A stretch of β-strand with no charged side chains offers a binder little to pair with electrostatically. What it presents is nonpolar patches, a few polar side chains, and backbone groups whose hydrogen bonds pay off only when precisely aligned. That is the problem set by this site on a ribonuclease domain-containing protein from Pseudomonas, and the binder facing it is a nanobody. Every structure, gain and loss below comes from computation, and none is measured.

Target sequence: MAGKEPTRFIDGVTVVDKKTGNVLQGTVDLGPTLDRIKSGGSYPHKNDGSIFQNRAGDLPVKPAGYYTEYVHPTPGVTGPGAQRIVVGKGGEMYYTADHYKTFIPINN

Starting nanobody: QVQLVESGGGLVQAGGSLRLSCAASGSISSLSVMGWYRQAPGKERELVAAIILLNGKTYYADSVKGRFTISRDNAKNTVYLQMNSLKPEDTAVYYCAAQRDWNIDYYWGQGTQVTVSS

Modelled complex:
Amino acid sequence: MAGKEPTRFIDGVTVVDKKTGNVLQGTVDLGPTLDRIKSGGSYPHKNDGSIFQNRAGDLPVKPAGYYTEYVHPTPGVTGPGAQRIVVGKGGEMYYTADHYKTFIPINN
Amino acid sequence: QVQLVESGGGLVQAGGSLRLSCAASGSISSLSVMGWYRQAPGKERELVAAIILLNGKTYYADSVKGRFTISRDNAKNTVYLQMNSLKPEDTAVYYCAAQRDWNIDYYWGQGTQVTVSS
């Protein structure tokens, strides 16, 4: 199953926001979002806490409703931005900086 | 702390080519991204191209993909924008921009005018 200690800091992350043209590059701190997920808190956007369908099959194939997505806020963006943490019912966690195009496992 | 100086703008006929240069000086070791933005009269400034200084990965606006190439001179603190197959719609002031690690506060150059005539 998933590891006990999710990765908090990821180096070498690039986020490109199509709406503003902003490019962020560097080390992302997932801590605030990981804490929010653990405590049951919410971010005011429809994609936070919603079912992630995994239609492209980029994550392991699981039954419907297995994955939940959470917004990781992007500095300088008023909407949800491109960053998400996706959590499986087995406790697996994945991070995307590019709006579901690629995923990084974060609790290996 | 960081100064960016653009050059290479000018007047060019549609279908032609132009190469912009941006020389960076000052506290440049902390820069993580350099890029080009453009602003036409009455329009918002928009991203044209960006290059990640650590690994050379590039990003382009859809409107310029296949026509523009951003590159970096390894021996100089200079980035380039090669603009091919230019269209009248590419007419704008082109700004060099740079930013530090995980930061949306940009350093900006003075801008260089590109005018594409039909």
């Amino acid at each position: 199953m998933a590891g006990k200690e999710p990765t908090r800091f990821i180096d070498g992350v690039t986020v490109v926001d199509k709406k503003t043209g902003n490019v962020l590059q560097g080390t992302v701190d997932l801590g605030p979002t990981l804490d929010r997920i653990k405590s049951g808190g919410s971010y005011p956007h429809k994609n936070d806490g919603s079912i992630f369908q995994n239609r492209a099959g980029d994550l392991p194939v699981k039954p419907a409703g297995y994955y939940t997505e959470y917004v990781h806020p992007t500095p300088g963006v008023t909407g949800p931005g491109a960053q998400r943490i996706v959590v499986g019912k087995g406790g697996e966690m994945y991070y995307t900086a590019d709006h579901y195009k690629t995923f990084i496992p974060i609790n290996n | 702390q960081v100064q960016l100086v653009e050059s290479g703008g000018g007047l060019v006929q549609a279908g032609g080519s132009l190469r912009l240069s941006c020389a960076a000086s000052g506290s440049i070791s902390s820069l993580s991204v350099m890029g080009w933005y453009r602003q036409a009269p009455g329009k918002e400034r928009e991203l044209v191209a960006a290059i990640i200084l650590l690994n050379g990965k590039t990003y382009y606006a859809d409107s310029v993909k296949g026509r523009f190439t951003i590159s970096r001179d390894n021996a100089k603190n200079t980035v380039y924008l090669q603009m091919n197959s230019l269209k009248p719609e590419d007419t704008a002031v082109y700004y060099c921009a740079a930013q530090r690690d995980w930061n949306i506060d940009y350093y900006w150059g003075q801008g260089t005018q590109v005018t594409v005539s039909s």

Numbering runs sequentially along each chain rather than by an antibody scheme. Every change is in the nanobody, and each mutant is built on and compared with the incumbent, the best design so far.

What does S32F+D101R+N103D do to the starting design? In CDR1, S32 rests against target Q25. In CDR3, D101 hydrogen-bonds to the backbone of target G26, while N103 grazes V23 and L24. The result is a large predicted loss, with no dependable binding pose. Reversing the charge at 101 may spoil its backbone bond, though the other changes could contribute.

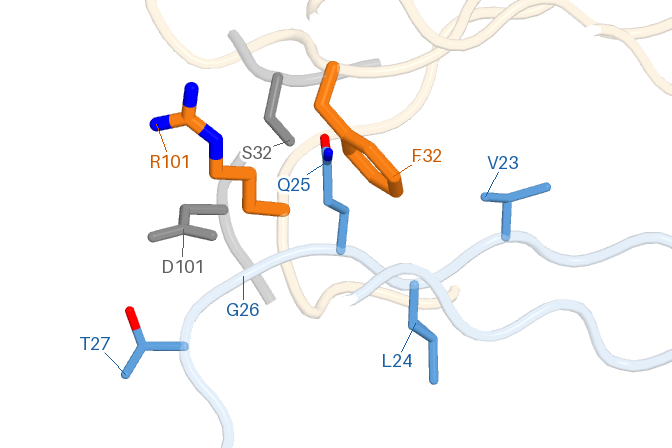
S32F and D101R beside target V23 to T27, with old side chains gray, new ones orange and target residues blue. Only one of the repeated predictions is pictured each time, with dashes for its possible hydrogen bonds; the text follows the consensus of the predictions, so the two can differ.

How does S32K+I52H fare, given that S32 and CDR2's I52 both lie against target Q25? It suffers a large predicted loss, and its placement becomes uncertain. Two longer or bulkier polar side chains may be hard to fit around the same glutamine.

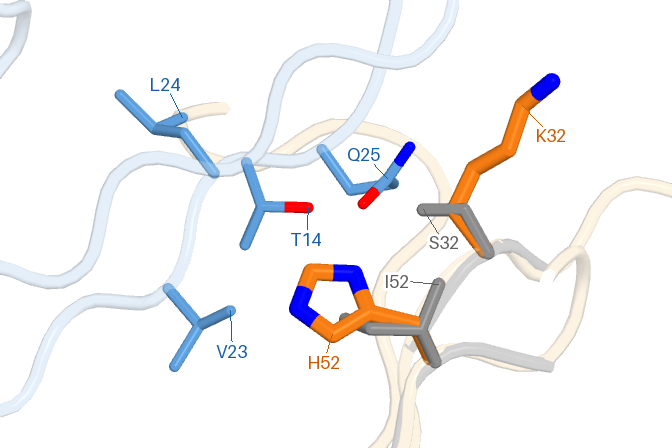
I52H and S32K, overlaid on the incumbent's pose, near target V23, L24 and Q25.

What about V33W+Y106V? CDR1's V33 contacts target V23 and Q25, and CDR3's Y106 hydrogen-bonds to the V23 backbone. The predicted loss is large, and no convincing complex forms. Tryptophan may overfill the space that valine occupies, and the bond from 106 is forfeited too.

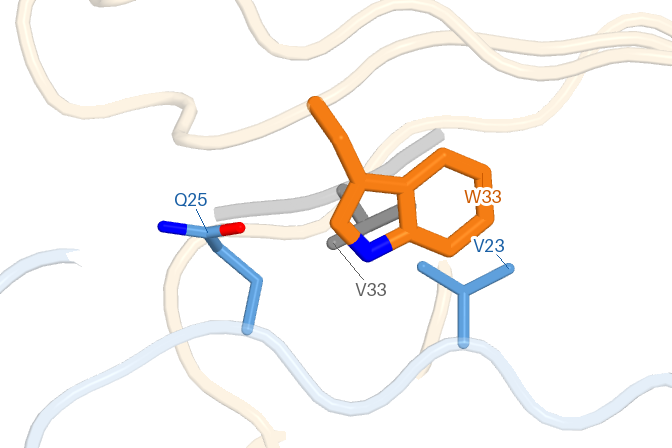
V33W beside target V23 and Q25.

Take D101V+N103F, replacing the aspartate bonded to target G26 and the asparagine skimming V23 and L24: what follows? A large predicted loss follows, without a settled pose. Valine's side chain cannot hydrogen-bond, and phenylalanine may put a greasy ring where little target surface is available to cover it.

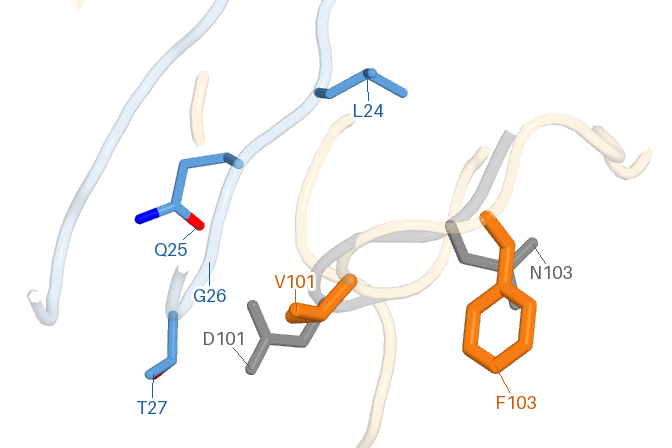
D101V and N103F near target L24 to T27.

Where does I52N+I104L lead? I52 touches target Q25, and CDR3's I104 leans on N22 and L24. It leads to a large predicted loss and an unreliable pose. Leucine keeps isoleucine's size and nonpolar character, so the polar asparagine is the likelier cause, although altered branching can also matter.

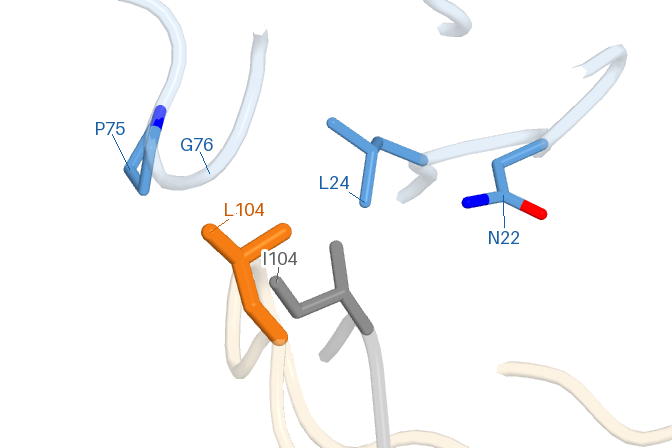
I104L with target N22, L24, P75 and G76.

What is the effect of V33E+D101S, which alters the contact with target V23 and Q25 and the bond to G26? The model predicts a large loss and cannot place the nanobody with confidence. Burying glutamate against a valine would be costly, and serine may fall short of the backbone that aspartate reaches.

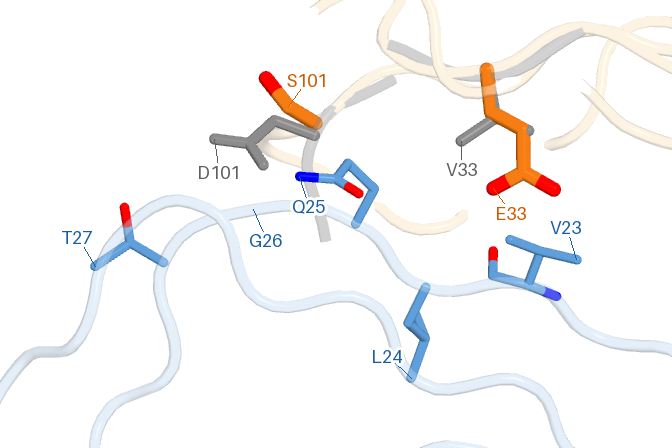
V33E and D101S, overlaid on the incumbent's pose, along target V23 to T27.

How does S32Y+I52N compare, with both original residues touching target Q25? It is a large predicted loss, again with no trustworthy pose. I52N now appears in two losing mutants, which suggests that position 52 prefers nonpolar contact even beside a polar residue. Neither mutant isolates it.

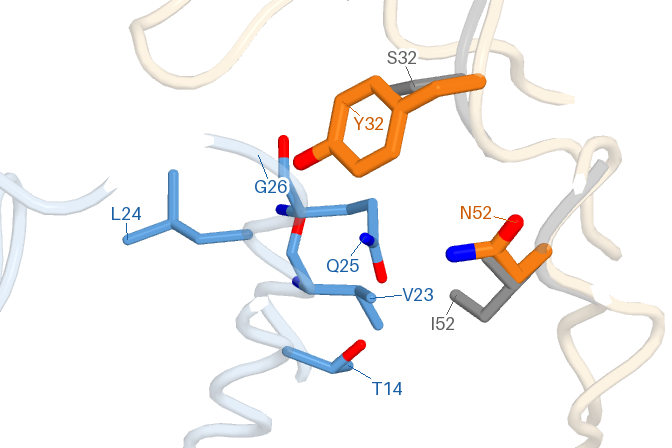
I52N and S32Y, overlaid on the incumbent's pose, near target V23 to G26.

What happens with I52Y+Q99L? I52 sits on target Q25, and CDR3's Q99 hydrogen-bonds to the V23 backbone. A large loss is predicted, and the binding mode is unresolved. Tyrosine may be too bulky at 52, and leucine lacks the amide that Q99 uses.

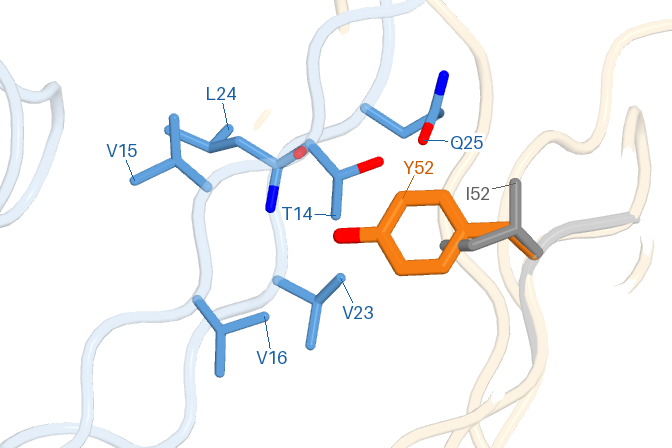
I52Y, overlaid on the incumbent's pose, near target T14 to V16 and V23 to Q25.

And W102L+I104P? CDR3's W102 covers target V13, V15, L24, Q25, G26 and V28 and pairs backbone to backbone with Q25, while I104 touches N22 and L24. This mutant brings a predicted gain and becomes the incumbent. L102 gives up V13 and V15 but keeps the backbone pairing and adds T27, and P104 meets the target loop at P75 and G76. S32 gains a bond to the Q25 backbone, framework Y37 trades its bond to G21 for one to N22, and Q99 loses its bond to V23. Proline may stiffen CDR3 in a useful shape, though the two changes are not separated.

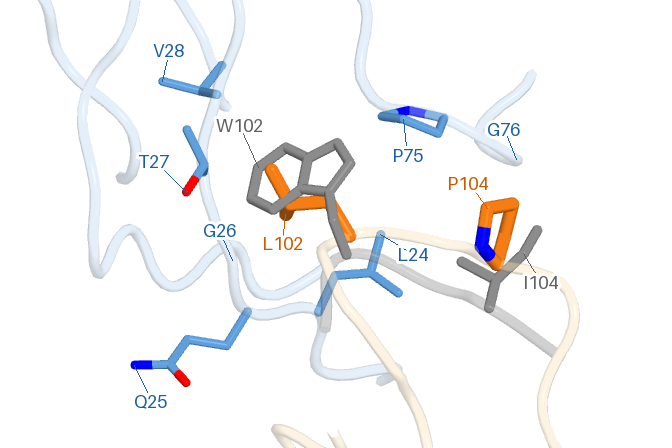
W102L and I104P with target L24 to V28, P75 and G76.

What does S32H+N103S do to this new incumbent? S32 now bonds to the backbone of target Q25, and N103 only brushes L24. The outcome is a large predicted loss with no credible pose. Histidine may disturb the bond, or N103 may help shape CDR3; the contacts do not say which.

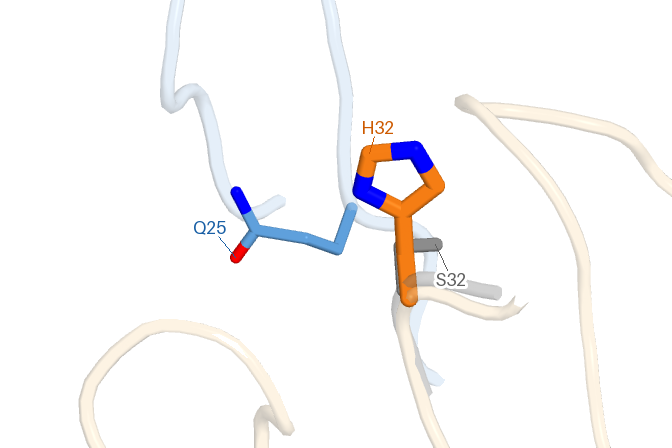
S32H beside target Q25.

How does Y59L+Q99E+D101Y+P104M turn out? CDR2's Y59 covers target T14, V16 and V23, and Q99 touches L24 and bonds to the Q25 backbone. D101 bonds to the Q25 and T27 backbone, and P104 meets P75 and G76. The predicted loss is large, and the pose is left in doubt. Too many contacts are disturbed together to blame any single change.

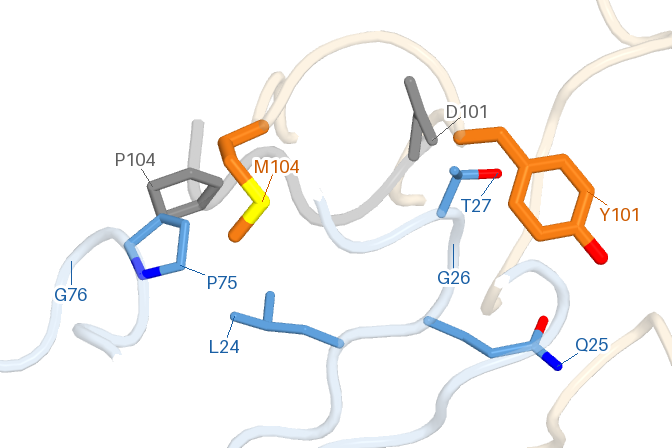
D101Y and P104M, overlaid on the incumbent's pose, with target L24 to T27, P75 and G76.

What comes of L54Q+D101H, where CDR2's L54 scarcely reaches target Q25 and D101 bonds to the Q25 and T27 backbone? This is a large predicted loss, with no clear docking arrangement. Since L54 contributes little contact, removing the carboxylate, a good acceptor for backbone NH groups, is the more plausible cause.

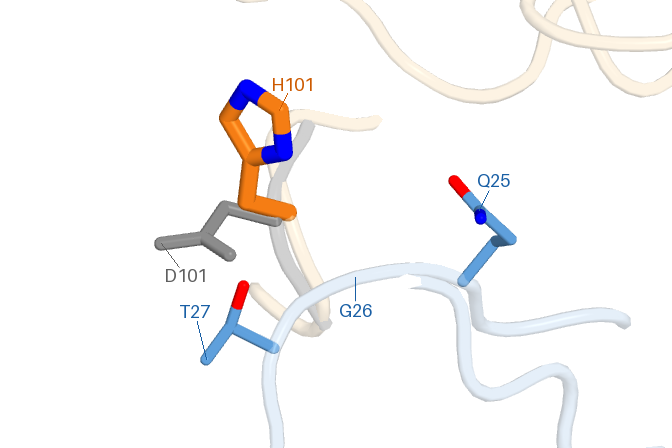
D101H beside target Q25, G26 and T27.

How does I52V+D101E+Y106H perform? I52 touches target Q25, D101 bonds to the Q25 and T27 backbone, and Y106 bonds to the V23 backbone while resting on L24. A gain is predicted, and all three changes carry forward. V52 still touches Q25, E101 lies against G26, and H106 just grazes N22, while Q99 lets go of L24 and Q25. The thinner contacts do not explain the gain, but keeping a branched nonpolar residue at 52 and an acid at 101 may be why those changes are tolerated.

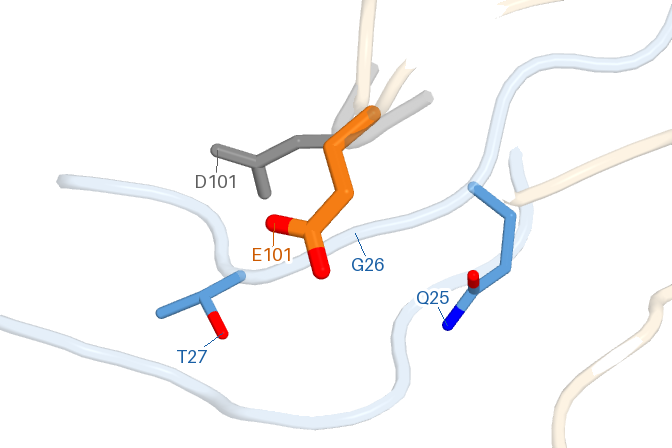
D101E beside target Q25, G26 and T27.

What results from V52Y+L54R+Y59D+P104F? V52 touches target Q25 and L54 grazes it, Y59 covers T14, V16 and V23, and P104 meets P75 and G76. The mutant shows a large predicted loss and no firm pose. Aspartate is probably a poor cover for two valines, and rings at 52 and 104 may crowd the interface.

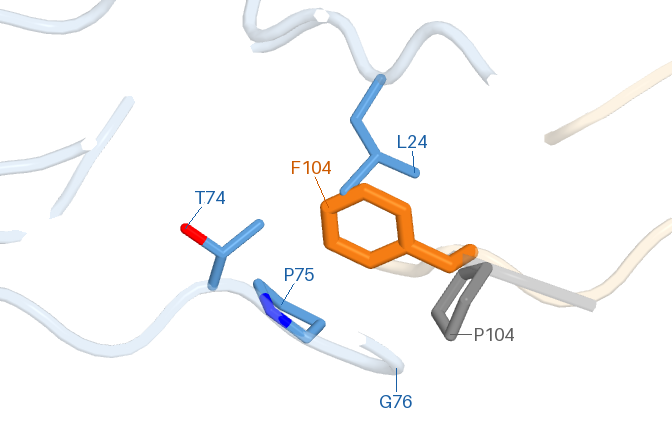
P104F, overlaid on the incumbent's pose, near target L24, P75 and G76.

What of V33T+V52S+Y59F+H106K? V33 touches target V23, V52 touches Q25, Y59 spans T14, V16 and V23, and H106 skims N22. Here too the predicted loss is large, although a pose survives. S52 bonds to Q25, K106 bonds to N22, and Y37 switches its bond from N22 to the G21 backbone. However, T33 only brushes V23 and Q25, and F59 retains just V16. The new hydrogen bonds apparently fail to repay the lost packing.

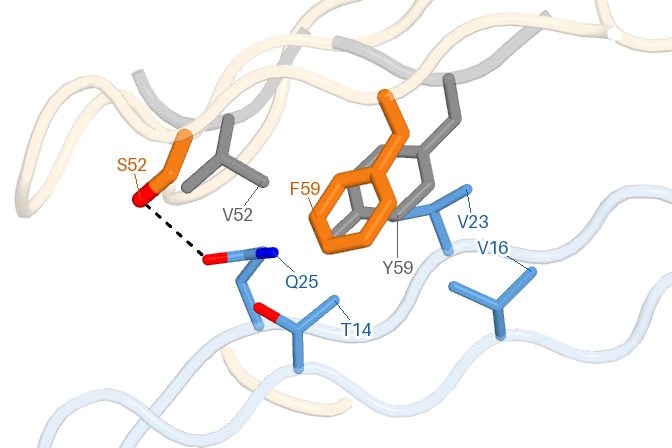
Y59F and V52S with target T14, V16, V23 and Q25.

What does S32H+R100K bring? S32 rests on target Q25 and bonds to its backbone, whereas CDR3's R100 has no consistent target contact. It brings a predicted gain and takes over as incumbent. H32 hydrogen-bonds to Q25, K100 likewise makes no lasting contact, and Y37 moves its bond from N22 to the G21 backbone. The contacts give no clear reason for the gain. Because S32H also belongs to an earlier losing mutant, its effect seems to depend on the residues around it.

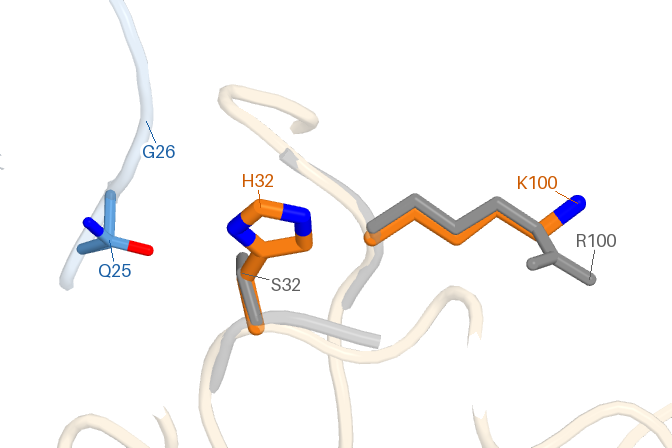
S32H and R100K near target Q25 and G26.

Now consider H32S+V52I+E101D+L102W: what happens when these starting residues return? H32 bonds to target Q25 and V52 touches it. E101 by now bonds to the T27 backbone as well as touching G26, and L102 covers L24 to G26 and V28 while pairing with the Q25 backbone. The answer is a predicted gain, and this mutant becomes the incumbent. W102 keeps that pairing and extends to V13, V15, T27 and Q83. I52 and D101 preserve their predecessors' contacts, S32 bonds to the Q25 backbone, Y37 returns to N22, and Q99 regains the V23 backbone. Tryptophan's broader coverage is a plausible reason, though it is not isolated.

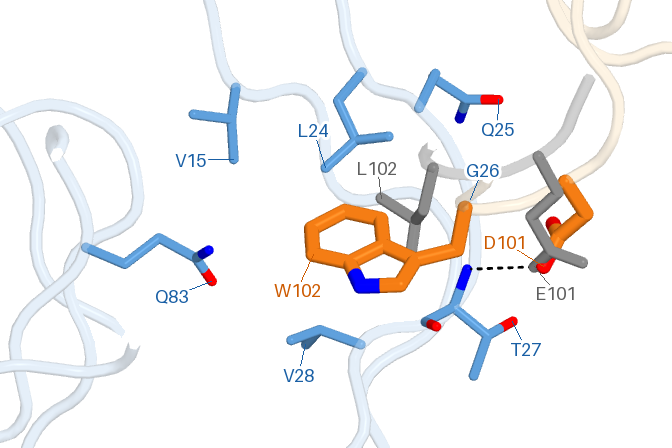
L102W and E101D with target V15, L24 to V28 and Q83.

How does A50V+I52N+D101G+N103Q do? CDR2's A50 skims target V23, I52 touches Q25, D101 touches G26 and bonds to the T27 backbone, and N103 brushes L24. A large predicted loss results, with no reliable pose. Glycine removes the carboxylate and may loosen CDR3, while asparagine again makes position 52 polar.

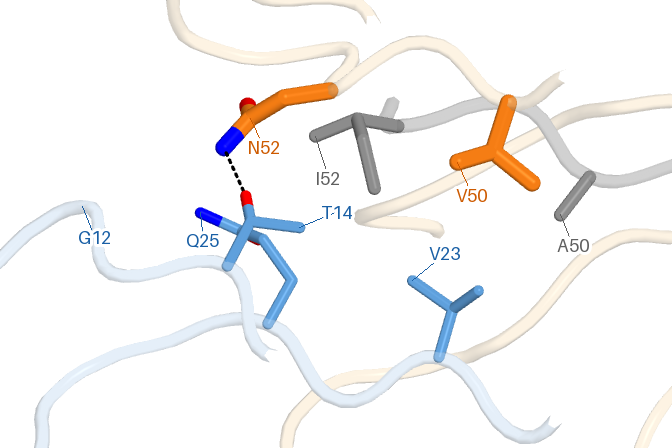
I52N and A50V near target T14, V23 and Q25.

The best design is therefore the incumbent produced by H32S+V52I+E101D+L102W. It differs from the start only by R100K+I104P+Y106H, yet shows a large predicted gain over it and has a confidently modelled interface.

Final nanobody: QVQLVESGGGLVQAGGSLRLSCAASGSISSLSVMGWYRQAPGKERELVAAIILLNGKTYYADSVKGRFTISRDNAKNTVYLQMNSLKPEDTAVYYCAAQKDWNPDHYWGQGTQVTVSS

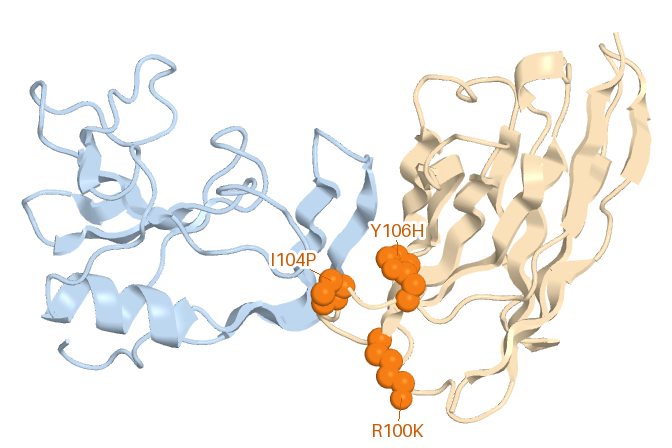
The whole final complex, with the target pale blue, the nanobody pale orange and side chains that differ from the start as orange spheres.

For this target, the predictions favor a CDR3 that lies along the strand from V23 to V28. Nanobody position 102 pairs with the Q25 backbone and needs a large nonpolar side chain; leucine serves, but tryptophan also reaches V13 and V15. Position 101 favors an acid near G26 and T27, and proline at 104 suits the P75–G76 loop. Q99 bonds to the V23 backbone, and Y37 bonds to N22.

Around that core, the predictions favor valine at 33 against target V23, isoleucine or valine at 52 against Q25, and tyrosine at 59 over T14, V16 and V23. Serine, or in some settings histidine, supplies a bond to Q25 from position 32. They argue against removing the acid at 101, putting polar or aromatic residues at 33 or 52, and trading packing for extra hydrogen bonds. Every mutant that alters N103 also loses, despite its slight contact. Since changes always come in groups, these preferences remain inferences from recurring patterns.